The binder, an antibody Fv, covers a largely hydrophobic loop and the helix that follows it on a polyhydroxyalkanoic acid system protein from Pseudobdellovibrionaceae. It also reaches a neighboring helix, another loop and the target's N-terminal stretch.

Target sequence: MLAYVSEKGDSQMPKISIDYPTSHGVTDTYSKLKDFFEKTDEIKKYDSKVQCTFNDSAHSCDLKGSQFKGDFKVKEAAGGSQITINIDLPFLLTPLKGTIQDSLQKMLKKHVG

Starting design: VH: QVQLVQSGAEVKKPGSSVKVSCKASGGSISNAQISWVRQAPGQGLEWMGWIFPLFDHTNYAQKFQGRVIITADESSNTAYMELNSLKSEDTAVYYCAKLTMEPKYSGGYEYLALKVIWGQGTMVTVSS VL: DIVLTQTPLSLPVSLGDQASISCRSSQSLVGSDGYSFVHWYLQKPGQSPKLLIYKTSTRYSGVPDRFSGSGSGTDFTLKISRVEAEDLGVYFCSQGSEDSTYTFGAGTKLELK

In silico complex, binder last:
């Protein structure tokens, strides 16, 4: 729970925000994401201590790793649904922001479509 | 207690290569940035490049692009910097630095703070 | 490449003086998230550099509060409110911007008059 918390008033954490549209409905998209975050080794190679707290009724998840925190949420959108992912990174990982964002987008395409 | 121990001093001829090692103890290099900085005698600090071993991602200063290779071996907890096509102006002390974000607890809050550990430096002398 | 220009190159002081060192960047160092990534180091003869200030104004662990950093954009300052003998040495500013490169200023030697 408190592995890392941005200090109250600390606005200096780099952020990644991804909006990813998909043709799948909200429930189907959420199931694919939940399955991905529960089962895949792809996440473990970046952070073996990542924990996901799913909220099935809201189609959302809180993510907490050893060096990051984040969330995802799935909402209805034209043509299917939209995934929104937000990741707060520690200052040290600022140079990797683009690399991490690109990797997340590739994972979404591979596992959701 | 985290320490970085670098390989010993080297004397090299122009046109050759050097590979300096930086072994960490008391903490993993996997979740760190390992940065390499050099300092010629009587001169300032010059950044050469970094690696994030967990992401296998490197970046180099433009001056060294094409001549420097920074690698990490997570199993031996050791980072390496190789500099090719050595010239006399490459004579310098070469430092590695390990940068991590570490949890701290204060006032009921846990937050991440920067920690920086330096190696002892490796003198590389390039002369004929 | 981003060039950092430090002034003065030599700063003679008496113990107890206030000292101020300037670091000017050839380009703005404010990233897309509004963060500035200027750091300050002190190096004493025969020693590795020691971090004093990171992210412009955050004191490194164990650094006394007589050290303060400030600035934004292209102009950054390190101040020492009351110089002590252990503060003598060469001060370097550095930047680590979103372009993933680091550079150092040429250094400022803080020395007794």
């Amino acid at each position: 729970m408190l592995a890392y918390v941005s200090e109250k008033g600390d606005s200096q954490m780099p952020k990644i925000s991804i909006d990813y549209p998909t043709s799948h409905g909200v429930t189907d998209t959420y199931s694919k994401l939940k399955d991905f975050f529960e089962k895949t080794d792809e996440i473990k190679k970046y952070d073996s201590k990542v924990q996901c707290t799913f909220n099935d009724s809201a189609h959302s998840c809180d993510l907490k790793g050893s060096q990051f925190k984040g969330d995802f949420k799935v909402k209805e959108a034209a043509g299917g649904s939209q995934i929104t992912i937000n990741i707060d990174l520690p200052f040290l990982l600022t140079p990797l922001k683009g690399t991490i964002q690109d990797s997340l987008q590739k994972m979404l395409k591979k596992h959701v479509g | 207690q985290v320490q970085l121990v670098q390989s010993g001093a080297e004397v090299k001829k122009p046109g050759s290569s050097v590979k300096v090692s930086c072994k960490a103890s008391g903490g993993s290099i996997s979740n760190a940035q390992i940065s390499w900085v050099r300092q010629a005698p009587g001169q300032g600090l010059e950044w050469m490049g970094w690696i994030f071993p967990l992401f296998d991602h490197t970046n180099y200063a433009q001056k060294f692009q094409g001549r420097v290779i920074i690698t990490a071996d997570e199993s031996s907890n050791t980072a390496y910097m190789e500099l090719n096509s050595l010239k006399s102006e490459d004579t310098a002390v070469y430092y590695c630095a390990k940068l991590t974000m570490e949890p701290k607890y204060s006032g009921g809050y846990e937050y991440l703070a920067l920690k920086v550990i330096w190696g002892q430096g490796t003198m590389v002398t390039v002369s004929s | 490449d981003i060039v950092l220009t430090q002034t003065p190159l030599s700063l003679p002081v008496s113990l107890g003086d206030q000292a101020s060192i300037s670091c000017r960047s050839s380009q703005s160092l404010v990233g897309s998230d509004g963060y500035s990534f200027v750091h300050w180091y002190l190096q004493k003869p025969g020693q590795s550099p020691k971090l004093l200030i990171y992210k412009t104004s955050t004191r490194y662990s164990g650094v006394p509060d007589r050290f303060s950093g400030s600035g934004s954009g292209t102009d950054f300052t390190l101040k020492i409110s009351r110089v002590e003998a252990e503060d003598l040495g060469v001060y370097f500013c550095s930047q680590g911007s979103e372009d993933s490169t680091y550079t150092f200023g040429a250094g400022t030697k803080l020395e007794l008059k």

Every structure and every effect on binding described here is computed, not measured. Numbering runs sequentially along each chain. Binder residues are marked heavy or light, and unmarked residues are the target's.

Initially, heavy CDR-H2 lies against Y46, L93, P95, L96 and I100, CDR-H3 covers P90 and L92, and the light chain surrounds F91.

Is heavy F52Y + heavy F55Y + light F37L predicted to impair binding to the target?

Result: No; predicted binding is left intact. Both CDR-H2 rings keep their partners, while heavy Y52 adds a hydrogen bond to the L92 backbone and heavy Y55 reaches T99. In CDR-L1, light L37 meets F91 as the phenylalanine does. The starting design remains the running best.

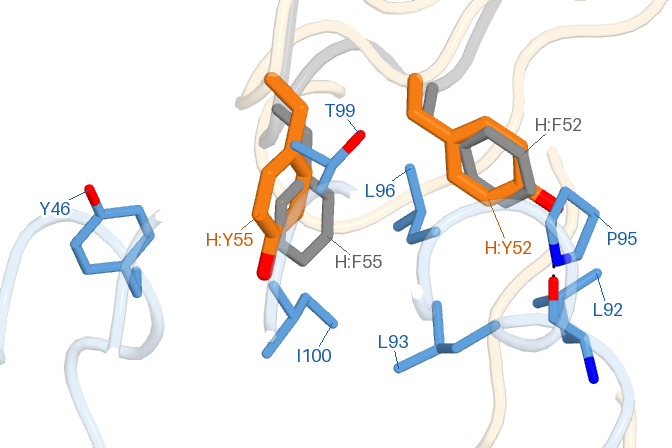
Heavy F52Y + heavy F55Y near Y46, L92, L96 and T99, with old side chains gray, new ones orange and target residues blue. These views use one predicted model apiece and draw its polar contacts as dashes; some don't hold up in repeat predictions, and the text doesn't count them.

Briefly: light G31N and predicted binding?

Result: Improves it, and this variant becomes the running best. Neither residue at this CDR-L1 position holds a lasting target contact. Elsewhere, light E98 gains a salt bridge to K97, heavy W50 reaches L96 and heavy F55 reaches L93, while heavy N31 releases Q67 and heavy L112 leaves Y4. The benefit is probably indirect, perhaps because replacing glycine restricts the loop.

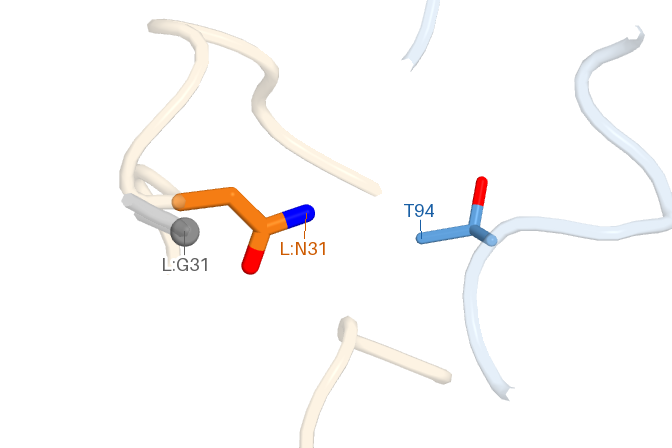
Light G31N, shown with T94.

True or false: with light K55D, the binder is no longer expected to bind as well as the running best.

Result: True, it is predicted to bind far less well. The CDR-L2 lysine pairs with D10 and rests on F91, whereas aspartate only grazes F91. The binder shifts, and the contacts gained with light G31N disappear. A short acid plausibly suits neither the acidic D10 nor the aromatic F91.

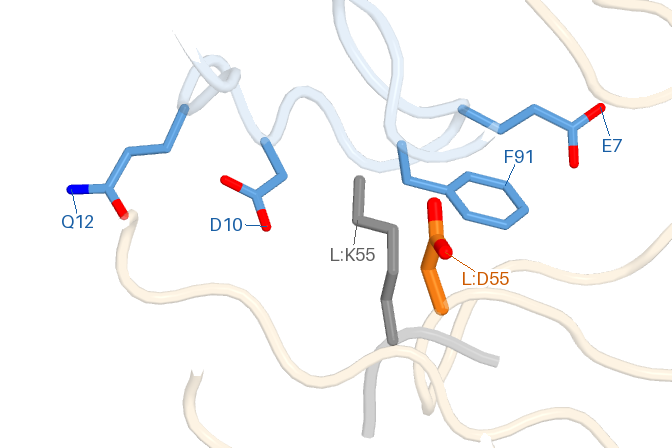
Light K55D, shown with E7, D10, Q12 and F91.

Indicate whether heavy F52Y raises, lowers, or preserves predicted binding.

Result: Preserves it, and the mutation is not kept. Tyrosine again bonds to the L92 backbone and stays on L93 and L96, though it loses P95. The hydroxyl seems tolerated without offering a net benefit.

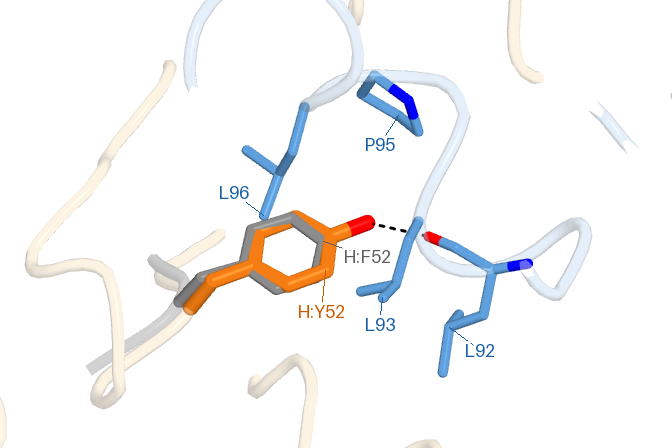
Heavy F52Y, shown with L92, L93, P95 and L96.

Does heavy H57K + heavy T58A impair modelled binding?

Result: No, it improves modelled binding, and both CDR-H2 mutations join the running best. Histidine touches L96 and hydrogen-bonds to T99, while lysine retains only L96. Heavy position 58 has no stable partner before or after. The contacts do not explain the gain, and neither mutation can be credited alone.

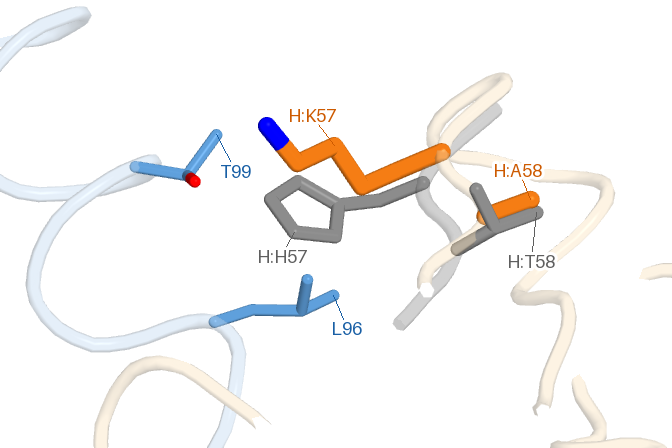
Heavy H57K + heavy T58A, shown with L96 and T99.

Briefly: heavy F52L + heavy L54T and predicted binding?

Result: Impairs it severely. Heavy F52 spans L93, P95 and L96, but leucine reaches only L96. Nearby in CDR-H2, heavy L54 lies against K45 and Y46, whereas threonine merely brushes K45. Neighboring contacts with L92, L96 and I100 also go. Reduced hydrophobic coverage is the likely cost, though its division between the mutations is unknown.

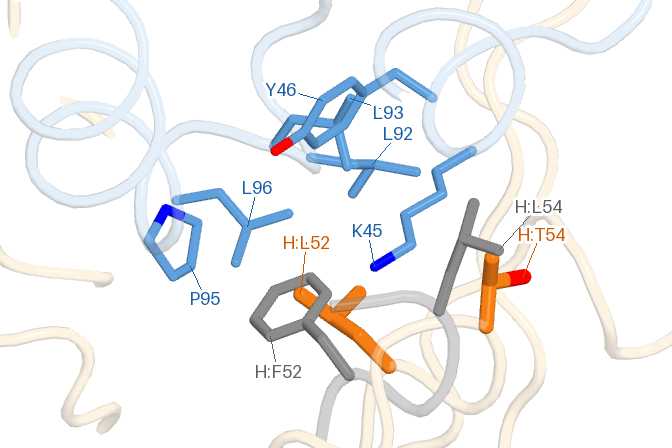
Heavy F52L + heavy L54T, shown with K45, Y46, L93, P95 and L96.

True or false: heavy K57P + heavy Y109W leaves predicted binding weaker than that of the running best.

Result: True, it is expected to bind less well. Proline gives up the lysine's contact with L96, and tryptophan in CDR-H3 gives up the tyrosine's contact with V5. Proline may also constrain CDR-H2 unfavorably, but the two effects are not separated.

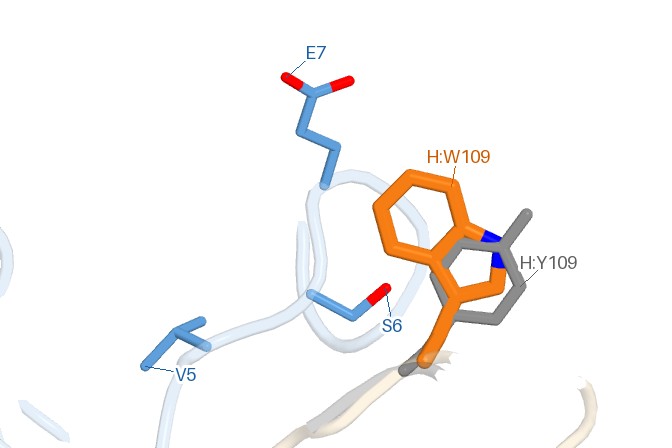
Heavy Y109W, shown with V5, S6 and E7.

Indicate whether heavy L54A + light K55R + light E98D raises, lowers, or preserves computed binding.

Result: Lowers it. Arginine keeps F91 and adds salt bridges to E7 and D10, plus a hydrogen bond to the Q12 backbone. However, alanine scarcely reaches K45 and Y46, and the shorter acid in CDR-L3 loses its salt bridge to K97. The losses may outweigh the new polar contacts.

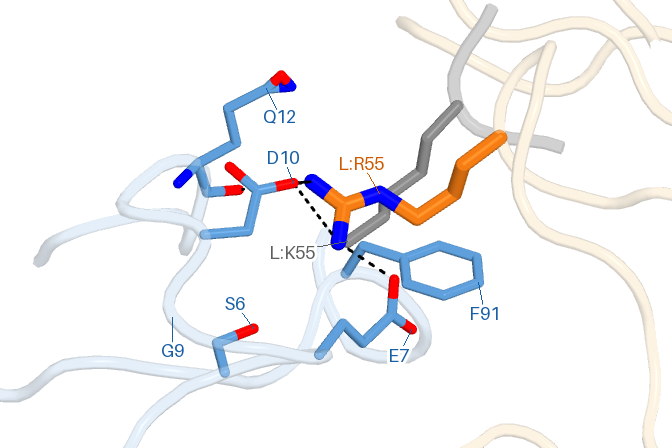
Light K55R, shown with E7, D10, Q12 and F91.

Is heavy M101L expected to impair binding?

Result: Yes, predicted binding is impaired. Leucine still covers P90 and L92, but this CDR-H3 residue's backbone hydrogen bond to Q67 is lost, as is the contact of heavy Q33 with L92. A branched side chain may seat the loop less well than flexible methionine.

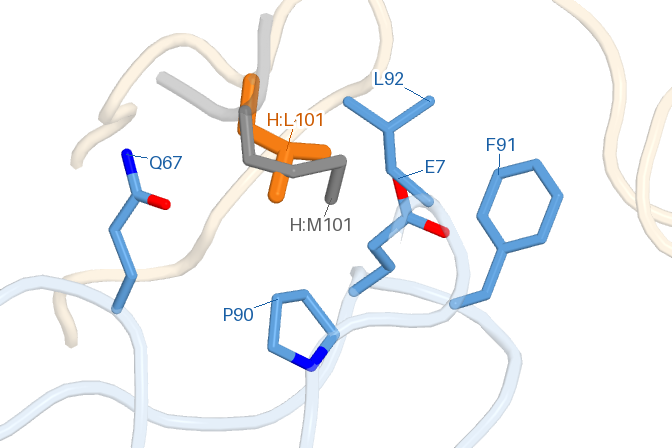
Heavy M101L, shown with Q67, P90, F91 and L92.

Briefly: heavy L54S + light Y54I and modelled binding?

Result: Impairs it. The framework isoleucine meets F91 more fully than the tyrosine does, but serine surrenders most of the leucine's contact with K45 and Y46. This fits a need for bulk at heavy position 54, although the serine is not tested alone.

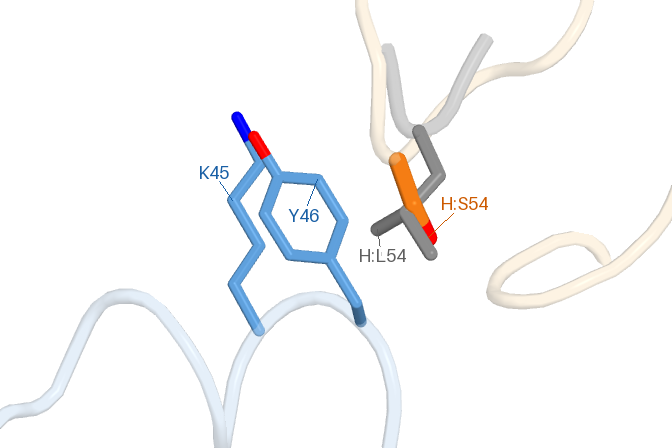
Heavy L54S, shown with K45 and Y46.

True or false: with heavy W50F + light E98M, predicted binding falls below that of the running best.

Result: False; it is predicted to bind about as well, and the running best stands. The smaller CDR-H2 ring keeps P95 but loses L96, and methionine cannot form the salt bridge to K97. The binder repositions, bringing heavy M101 and heavy L114 onto F91, which may compensate.

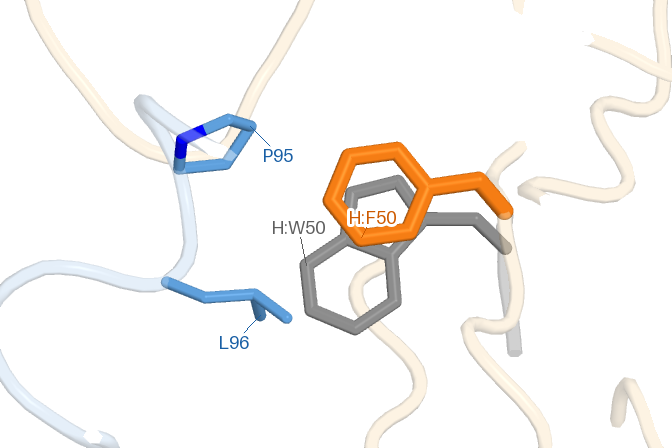
Heavy W50F, shown with P95 and L96.

Indicate whether heavy S30R + heavy Y109E + heavy L112E raises, lowers, or preserves predicted binding.

Result: Lowers it. Arginine gives CDR-H1 a new hydrogen bond to the K45 backbone. In CDR-H3, however, heavy E109 loses V5, and heavy E112 only skims S66 and Q67, where leucine sits against Q67 and P90. A charge probably substitutes poorly for that nonpolar contact, though no mutation is isolated.

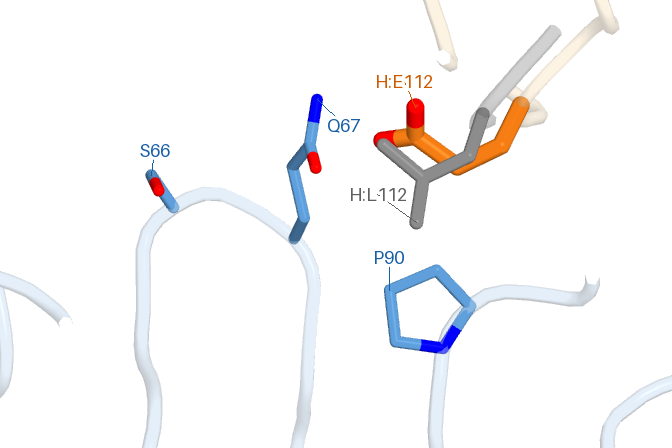
Heavy L112E, shown with S66, Q67 and P90.

Does heavy L54E impair computed binding?

Result: Yes, computed binding is impaired. Glutamate keeps Y46 but loses K45, forming no salt bridge despite the opposite charge, and heavy Y109 leaves V5. This single mutation suggests that the site prefers a nonpolar partner for the Y46 ring and the hydrocarbon stem of K45.

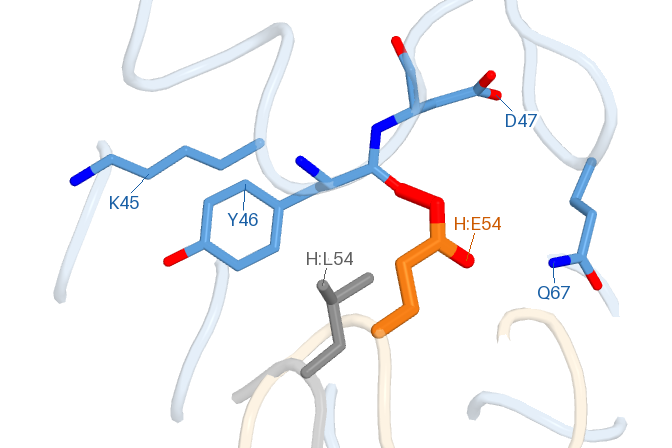
Heavy L54E, shown with K45, Y46, D47 and Q67.

Briefly: heavy S30R + heavy L54F + light Y35F and predicted binding?

Result: Improves it, and all three enter the running best. Heavy F54 retains K45 and Y46, heavy R30 lightly touches K45, and heavy N31 gains a hydrogen bond to the Y46 backbone. In CDR-L1, light F35 keeps Q12 but loses the bond to the S11 backbone. The larger nonpolar group at heavy position 54 is a plausible contributor, but cannot be singled out. Heavy Y109 again leaves V5, so that contact appears dispensable.

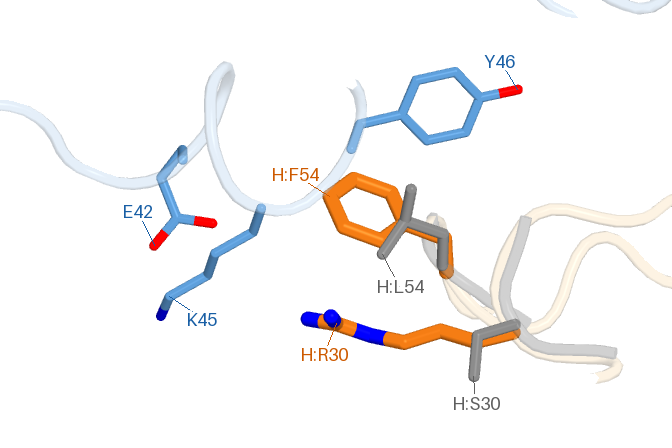
Heavy L54F + heavy S30R, shown with E42, K45 and Y46.

True or false: with heavy F52I + heavy Y109K, the binder is no longer predicted to bind as well as the running best.

Result: True, predicted binding is much weaker. Heavy F52 covers L92, L93, P95 and L96, while isoleucine keeps only L96. Lysine forfeits just the tyrosine's faint contact with S6 and K8. Losing the heavy F52 ring is the likelier cause, echoing the variant containing heavy F52L.

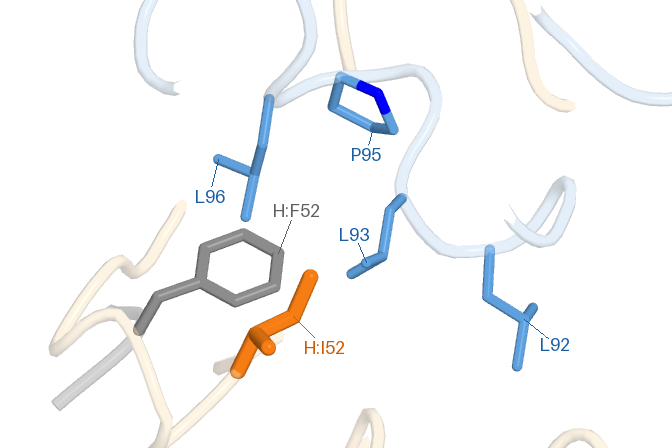
Heavy F52I, shown with L92, L93, P95 and L96.

The overall best design carries heavy S30R + heavy L54F + heavy H57K + heavy T58A + light G31N + light Y35F. It is predicted to bind far better than the start, and its interface is modelled with confidence.

Final design: VH: QVQLVQSGAEVKKPGSSVKVSCKASGGSIRNAQISWVRQAPGQGLEWMGWIFPFFDKANYAQKFQGRVIITADESSNTAYMELNSLKSEDTAVYYCAKLTMEPKYSGGYEYLALKVIWGQGTMVTVSS VL: DIVLTQTPLSLPVSLGDQASISCRSSQSLVNSDGFSFVHWYLQKPGQSPKLLIYKTSTRYSGVPDRFSGSGSGTDFTLKISRVEAEDLGVYFCSQGSEDSTYTFGAGTKLELK

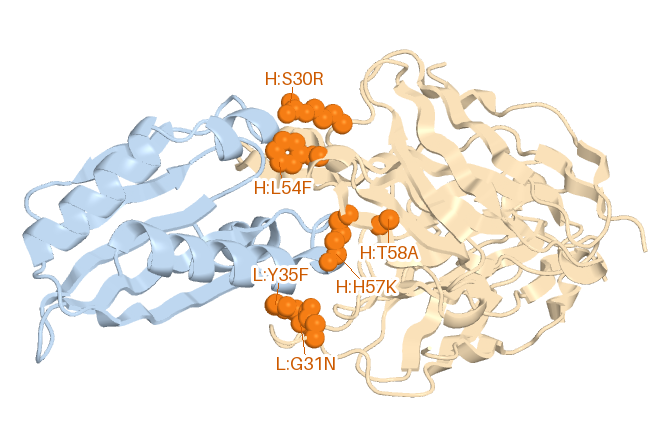
The whole final complex, with the target pale blue, the binder pale orange and side chains that differ from the start as orange spheres.

The predictions favor broad hydrophobic coverage of P90 through L96 and of Y46. That means an aromatic ring at heavy 52, either phenylalanine or tyrosine, supported by rings at heavy 50 and heavy 55. Heavy 54 does best with a large nonpolar side chain against K45 and Y46. Over P90, the favored designs keep heavy M101 and heavy L112. Light F37, light H39 and light K55 surround F91, while light D33 and light E98 pair with K97, although light E98 appears replaceable in some settings. Asparagine is favored over glycine at light 31, even without direct contact.

The predictions argue against an acid at light 55 or heavy 54, and against leucine at heavy 101. Less certainly, because these mutations come in combinations, they also disfavor aliphatic residues at heavy 52, small ones at heavy 54, proline at heavy 57 and glutamate at heavy 112.